Side-chain changes in a minibinder modelled against an NADPH-dependent FMN reductase-like protein

The target was an NADPH-dependent FMN reductase-like domain-containing protein from Actinomycetota.

Target sequence: MDDRPGCTLLLGSLSASSLSRTAALCAAEYLDYMCTILWPDLESLPLFNEDVEGVESAAVTALKNDVLNSELIIIFTPEHSHGIPGALENAINWLSRPMGDGCLIDRFVAVASIGPPSQDGENVCENLVRKCGDLTDRLYPTTLRIPVVQDSGEADLGDDATIDLYDWLDDLLQFTRHFKP

Starting binder sequence: SEEEEERYQRLRQMFKDLLRDELKRLRRRGKDTRAVIVRKAREVLALFRAVLERMRAGEATLETAREAVERFRRR

This is the structural model for those sequences.
Amino acid sequence: MDDRPGCTLLLGSLSASSLSRTAALCAAEYLDYMCTILWPDLESLPLFNEDVEGVESAAVTALKNDVLNSELIIIFTPEHSHGIPGALENAINWLSRPMGDGCLIDRFVAVASIGPPSQDGENVCENLVRKCGDLTDRLYPTTLRIPVVQDSGEADLGDDATIDLYDWLDDLLQFTRHFKP
Amino acid sequence: SEEEEERYQRLRQMFKDLLRDELKRLRRRGKDTRAVIVRKAREVLALFRAVLERMRAGEATLETAREAVERFRRR
Repeated sequence: MDDRPGCTLLLGSLSASSLSRTAALCAAEYLDYMCTILWPDLESLPLFNEDVEGVESAAVTALKNDVLNSELIIIFTPEHSHGIPGALENAINWLSRPMGDGCLIDRFVAVASIGPPSQDGENVCENLVRKCGDLTDRLYPTTLRIPVVQDSGEADLGDDATIDLYDWLDDLLQFTRHFKP
Repeated sequence: SEEEEERYQRLRQMFKDLLRDELKRLRRRGKDTRAVIVRKAREVLALFRAVLERMRAGEATLETAREAVERFRRR
């Protein structure tokens, strides 16, 4: 029986997404003792369109159910072209609806960016904090930004990034435990 | 206060250094599977939080923290 609250992990995409996926896997293992981990497939979502928001595909319904069954949403993303990766932004648009009654209301949201050292993740994190801050009062204000040098095809955070990730997750958990609405 | 924040950051760094040393030890022994790394991280961070709580209550110092780290390393 699993009475643990849900934690939904939202991934950015593309080749840097394997580093984001590796970080999310590490996070899932760290959080497993207290959370049920949910992994919606963002690549299967239709493109959001305001005119059809009331007609949801099975993929959109599954995404919304994962989030509604979660107390904590953690976003792991690279920075692409100084913006939010398209699949991730699309998912957040679906989660924001219906306007004023979206899925992120009363849920904690935290943002981590993983990418090369030349892109420190500040822009994508600022954009996500702004976008998600309009959708929940429980945004964790401290973003994690992990520079990773990828000199081969394998996604490996290395010891320093792993330590920083786990330290950040521990701080995030303290934030959720001591939050007062 | 700025003094409390400085002590917090020094304590935090002390425990990050401990975890780094523990990960190196696991790698040397060929025991650095993801599950083992996660368990070690939980142990180190739990100790960090326990020491931090005592320091905030005025019941421990950075020297007390160093002693706790040294005991952990000797396990």

All structures and effects described here came from computation, and none was measured experimentally.

Design 1 introduced p.Arg34Leu into the binder's second helix and ranked better than the starting sequence. Arg34 had packed against target Glu29 and formed a salt bridge with it. Leucine gave up the charge pairing but still lay against Glu29 and also reached target Cys26, suggesting that nonpolar contact was worth more here than the salt bridge. This design became the parent sequence.

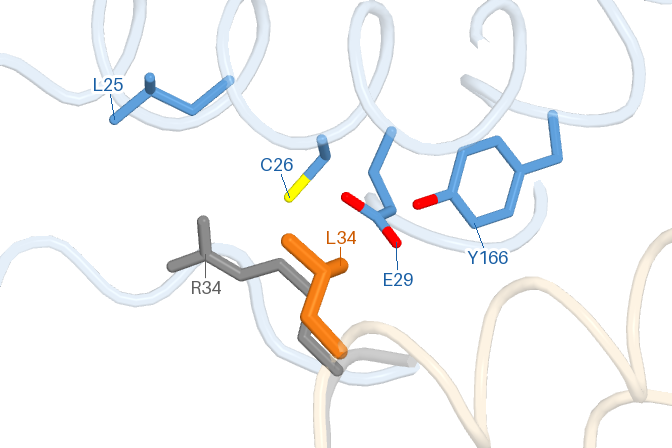
Binder change p.Arg34Leu beside target Leu25, Cys26, Glu29 and Tyr166, with the old side chain in gray, the new one in orange and target residues in blue. In every panel, a dashed line is a polar contact in that particular model; the description keeps to bonds found in a majority of the models.

In design 2, p.Val38Ala, one turn along the same helix, strengthened the modelled interaction. Valine had contacted target Glu29, Tyr30 and Tyr166, whereas alanine touched only Glu29. However, binder Ala41 gained contact with target Tyr30, so the smaller residue may have let the helix settle more closely. The change was added to the parent sequence.

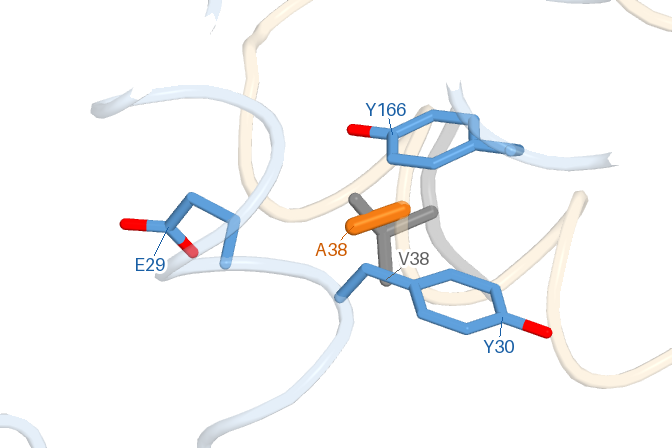
Binder change p.Val38Ala with target Glu29, Tyr30 and Tyr166.

Design 3 carried p.Leu23His in the first helix and ranked far worse than the parent sequence. Leu23 had rested against target Asp159, Thr162 and Ile163. In the new model the binder shifted, and histidine instead packed against target Tyr33 and hydrogen-bonded to its backbone. The polar ring was probably a poor substitute for leucine on the original patch.

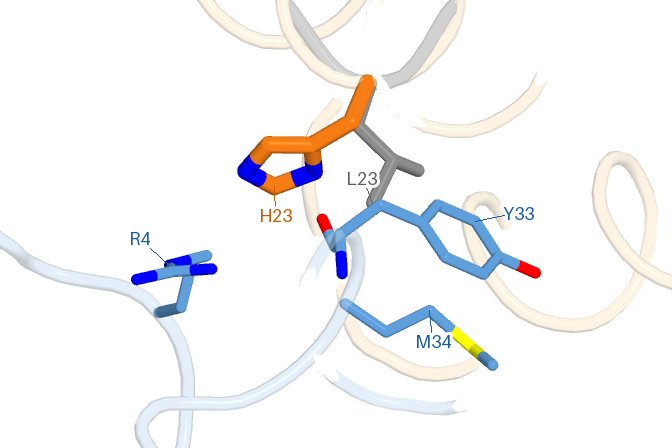
Binder change p.Leu23His near target Arg4, Tyr33 and Met34, with the old binder superimposed on the new pose.

Design 4 combined p.Arg12Lys and p.Leu23Ser, both in the first helix, and the modelled interaction became much weaker. Arg12 had formed salt bridges with target Asp167 and Asp171, but lysine kept only the one to Asp167. Serine merely grazed Asp159, leaving the packing of Leu23 unreplaced. Binder Arg20 also lost contact with target Ile163, and a new salt bridge from binder Arg49 to target Asp167 did not compensate. Either change could have caused the decline.

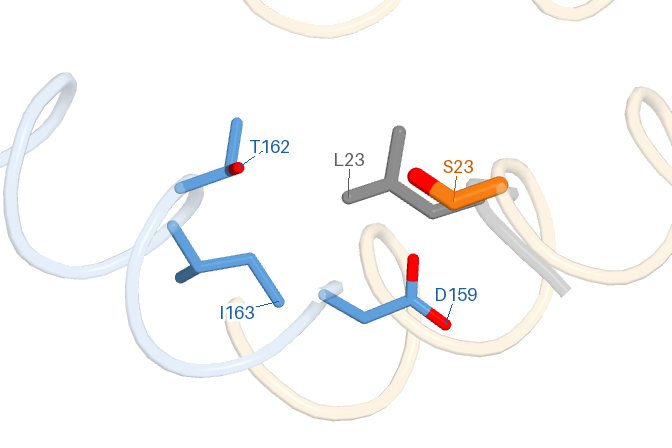
Binder change p.Leu23Ser with target Asp159, Thr162 and Ile163.

The change in design 5, p.Arg42Leu in the second helix, was predicted to be highly damaging. Arg42 had hydrogen-bonded to the backbone of target Glu29 and Tyr30 while lying against Tyr30 and Tyr33. With leucine, the binder could not be placed reliably. Leucine is shorter and has no side-chain hydrogen-bond donor, so it presumably could not reproduce this combination of reach and polar anchoring.

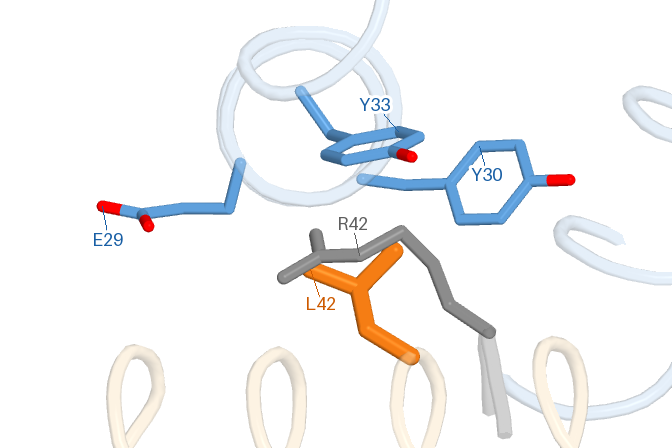
Binder change p.Arg42Leu with target Glu29, Tyr30 and Tyr33.

With p.Arg12Ile, design 6 ranked far below the parent sequence and yielded no dependable binding geometry. Isoleucine could not replace the salt bridges from Arg12 to target Asp167 and Asp171. This acidic site appeared to call for a long, positively charged side chain.

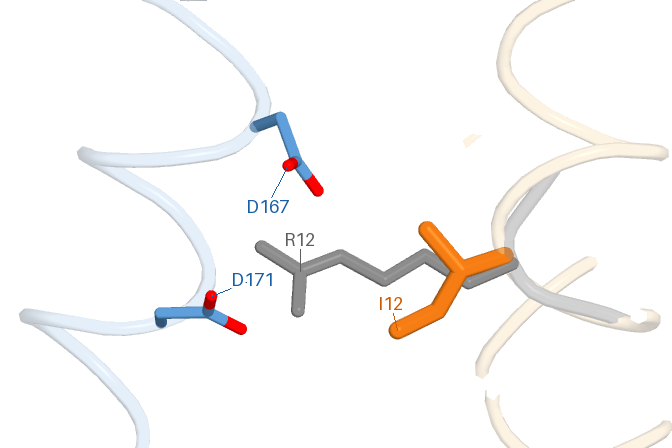
Binder change p.Arg12Ile with target Asp167 and Asp171, superimposed on the parent pose.

Design 7 paired p.Arg27Tyr in the first helix with p.Arg42Asn in the second, and ranked much worse. The changes removed the arginine paired with target Asp159 and the one anchored to the backbone of target Glu29 and Tyr30. Asparagine can donate hydrogen bonds but has far less reach than arginine. The binder's placement was uncertain, and the separate effects could not be resolved.

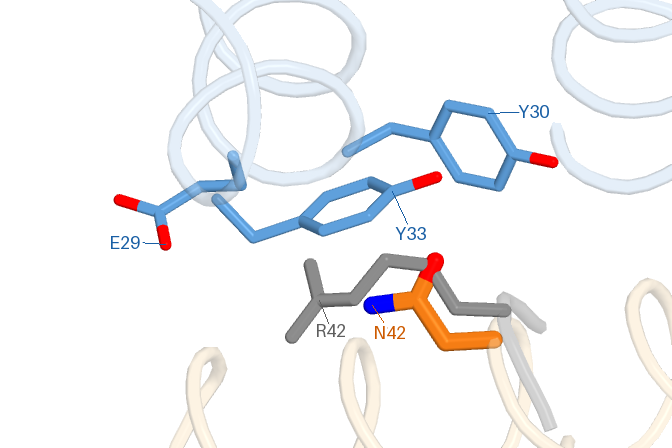
Binder change p.Arg42Asn with target Glu29, Tyr30 and Tyr33, superimposed on the parent pose.

In design 8, p.Leu34Tyr was predicted to be tolerated, leaving the ranking about the same. Leu34 contacted target Glu29 in the parent model, and the larger ring extended to Leu25 and Cys26 as well. The position evidently had room for an aromatic residue, but the added contact brought no clear benefit, and leucine was retained.

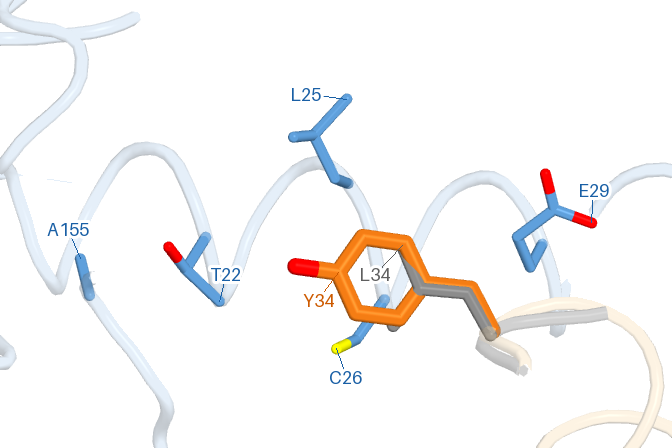
Binder change p.Leu34Tyr with target Thr22, Leu25, Cys26, Glu29 and Ala155.

Design 9 contained p.Arg27Trp, which greatly weakened the modelled interaction and left the binder without a reliable pose. Arg27 had formed a salt bridge with target Asp159, which a neutral indole cannot do. Lost charge, added bulk or both may have been responsible.

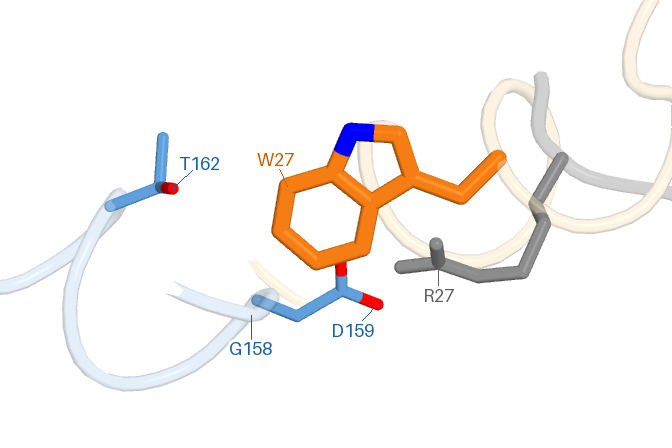
Binder change p.Arg27Trp with target Gly158, Asp159 and Thr162, superimposed on the parent pose.

Design 10, with p.Lys24Asn in the first helix, ranked about level with the parent sequence. Both lysine and asparagine made only marginal contact with target Asp159, which probably explained why this positive charge was dispensable. The change was not carried forward.

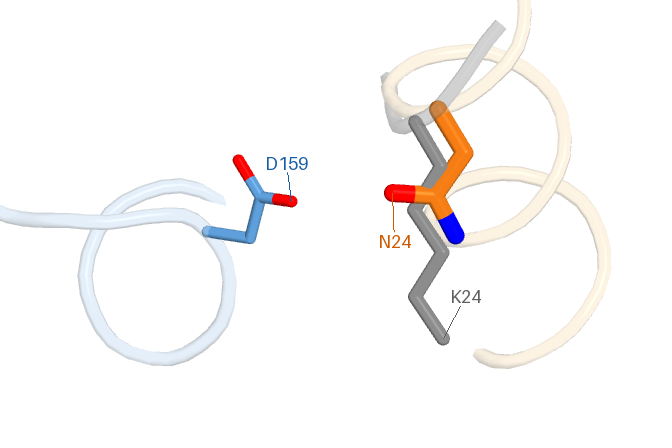
Binder change p.Lys24Asn with target Asp159.

Together, p.Ala38Ile and p.Ala41Trp in design 11 were predicted to be severely damaging. Ala38 had sat against target Glu29, and Ala41 against target Tyr30 and Tyr166. With both enlarged, no trustworthy arrangement of the complex emerged. Crowding on this face of the second helix was a plausible cause, consistent with the earlier gain from shrinking residue 38, although neither change was examined alone.

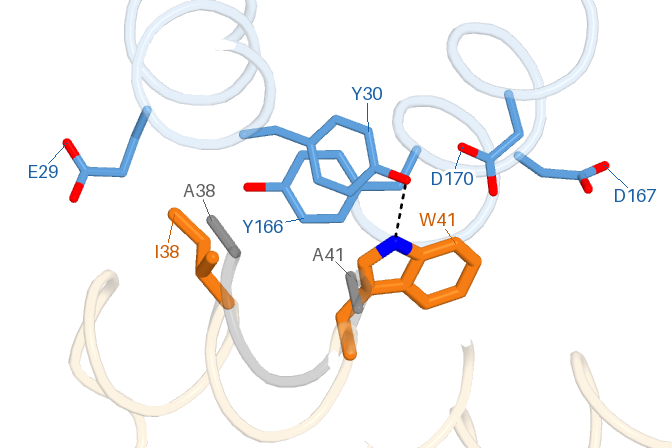
Binder changes p.Ala38Ile and p.Ala41Trp with target Glu29, Tyr30, Tyr166, Asp167 and Asp170.

Design 12 joined p.Lys16Gln in the first helix to p.Arg49Tyr in the second and ranked far worse. Gln16 preserved the packing on target Ile163 and Asp167, but a hydrogen bond to Asp167 replaced lysine's salt bridges to Asp164 and Asp167. Tyr49 hydrogen-bonded to target Gln174, whereas arginine had packed there and paired with Asp170 and Asp171. The binder also moved, separating its Arg12 from target Asp167 and its Leu45 from target Tyr30 and Tyr166. The combined loss of charge opposite an acidic helix was a likely explanation.

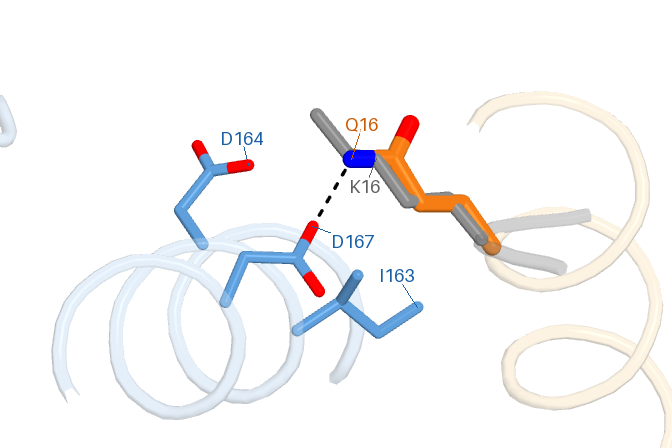
Binder change p.Lys16Gln with target Ile163, Asp164 and Asp167.

In design 13, the modelled interaction was much weaker after p.Arg20Gln in the first helix. Glutamine maintained the packing on target Ile163, but offered target Asp160 a hydrogen bond in place of a salt bridge. Because the partners were otherwise the same, the result pointed to the importance of the charge itself.

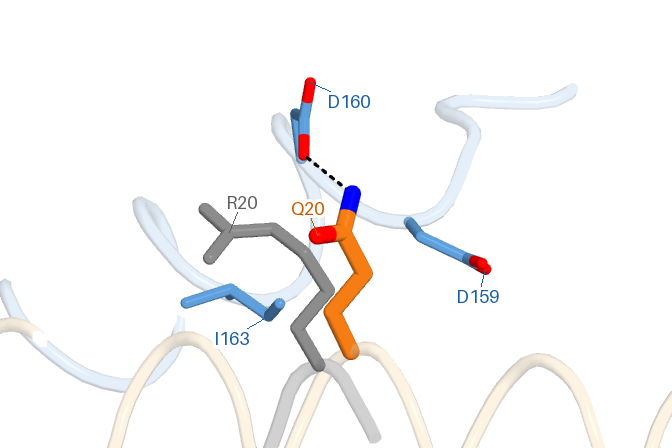
Binder change p.Arg20Gln with target Asp159, Asp160 and Ile163.

Design 14 brought together p.Leu23Arg and p.Arg49Tyr and fell far behind the parent sequence, with no well-supported binding mode. It put a charge where leucine had packed on target Asp159, Thr162 and Ile163, and removed the charge facing target Asp170 and Asp171. Both positions had been altered in other unfavorable designs, and the effect could not be assigned to either.

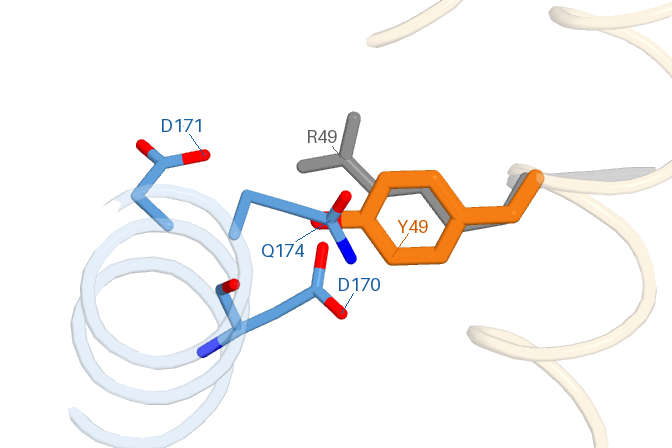
Binder change p.Arg49Tyr with target Asp170, Asp171 and Gln174, superimposed on the parent pose.

Design 15 carried p.Arg49Ala alone and ranked worse. Alanine made no persistent contact with the target, forfeiting the salt bridges to Asp170 and Asp171 and the packing on Gln174. Arg49 therefore appeared useful, although removing it cost less than the single changes at binder Arg12, Arg20, Arg27 or Arg42.

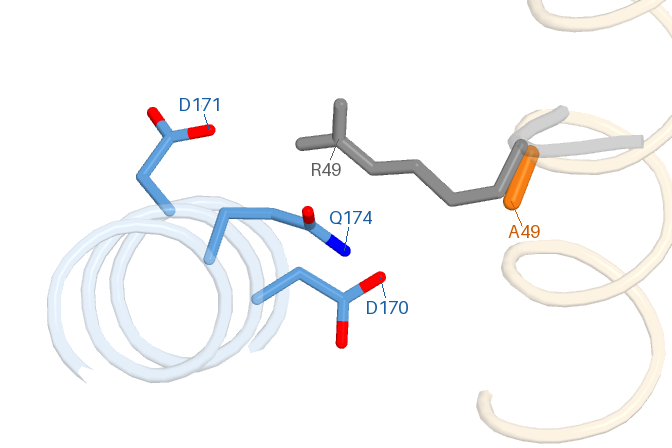
Binder change p.Arg49Ala with target Asp170, Asp171 and Gln174.

In design 16, p.Leu45Phe and p.Phe48Tyr, both in the second helix, were jointly predicted to be advantageous. Leu45 had contacted target Tyr30, Tyr166 and Asp170; phenylalanine kept Tyr166 and Asp170 and exchanged Tyr30 for Asp167. Residue 48 only brushed Asp170, whether phenylalanine or tyrosine. The broad ring at position 45 may have fitted the target helix better, but the changes were not separated, and both were kept.

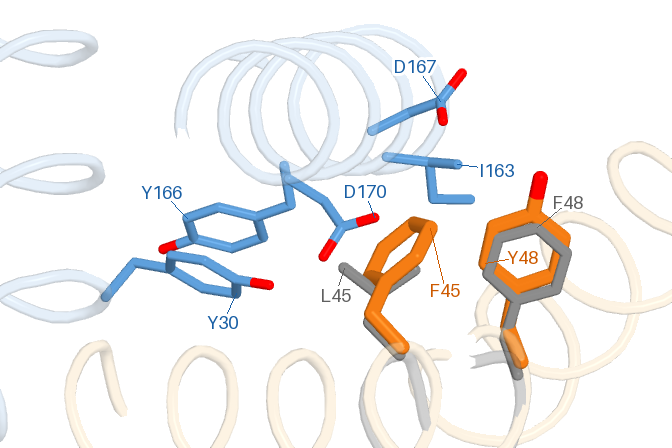
Binder changes p.Leu45Phe and p.Phe48Tyr with target Tyr30, Ile163, Tyr166, Asp167 and Asp170.

Design 16 was the best overall. It carried p.Arg34Leu, p.Val38Ala, p.Leu45Phe and p.Phe48Tyr, ranked far better than the starting sequence and had a confidently predicted interface.

Final binder sequence: SEEEEERYQRLRQMFKDLLRDELKRLRRRGKDTLAVIARKAREVFALYRAVLERMRAGEATLETAREAVERFRRR

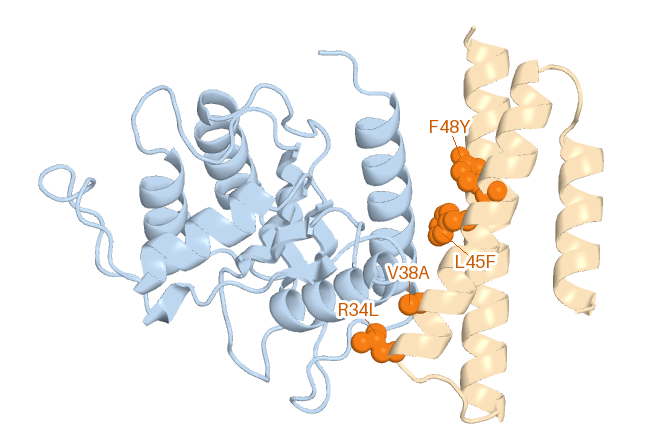
The final complex, with the target in pale blue, the binder in pale orange and side chains differing from the start as orange spheres.

Overall, the predictions favored a binder that met the target's aspartate-rich helix with positive charges: Arg12 opposite Asp167 and Asp171, Arg20 opposite Asp160, Arg27 opposite Asp159, and Arg49 opposite Asp170 and Asp171. Binder Lys16 paired with target Asp164 and Asp167, although its contribution was never isolated. Among these charges, binder Leu19 and Leu23 provided nonpolar packing on target Ile163.

On the binder's second helix, the predictions favored leucine or tyrosine at position 34 near target Cys26 and Glu29, alanines at 38 and 41, and Arg42 against the target's Glu29 backbone, Tyr30 and Tyr33. Phe45 beside target Tyr166 was favored in combination with Tyr48. The predictions argued against neutral replacements for the arginines that remained at the interface, polar or charged residues at position 23, and enlarging positions 38 and 41 together.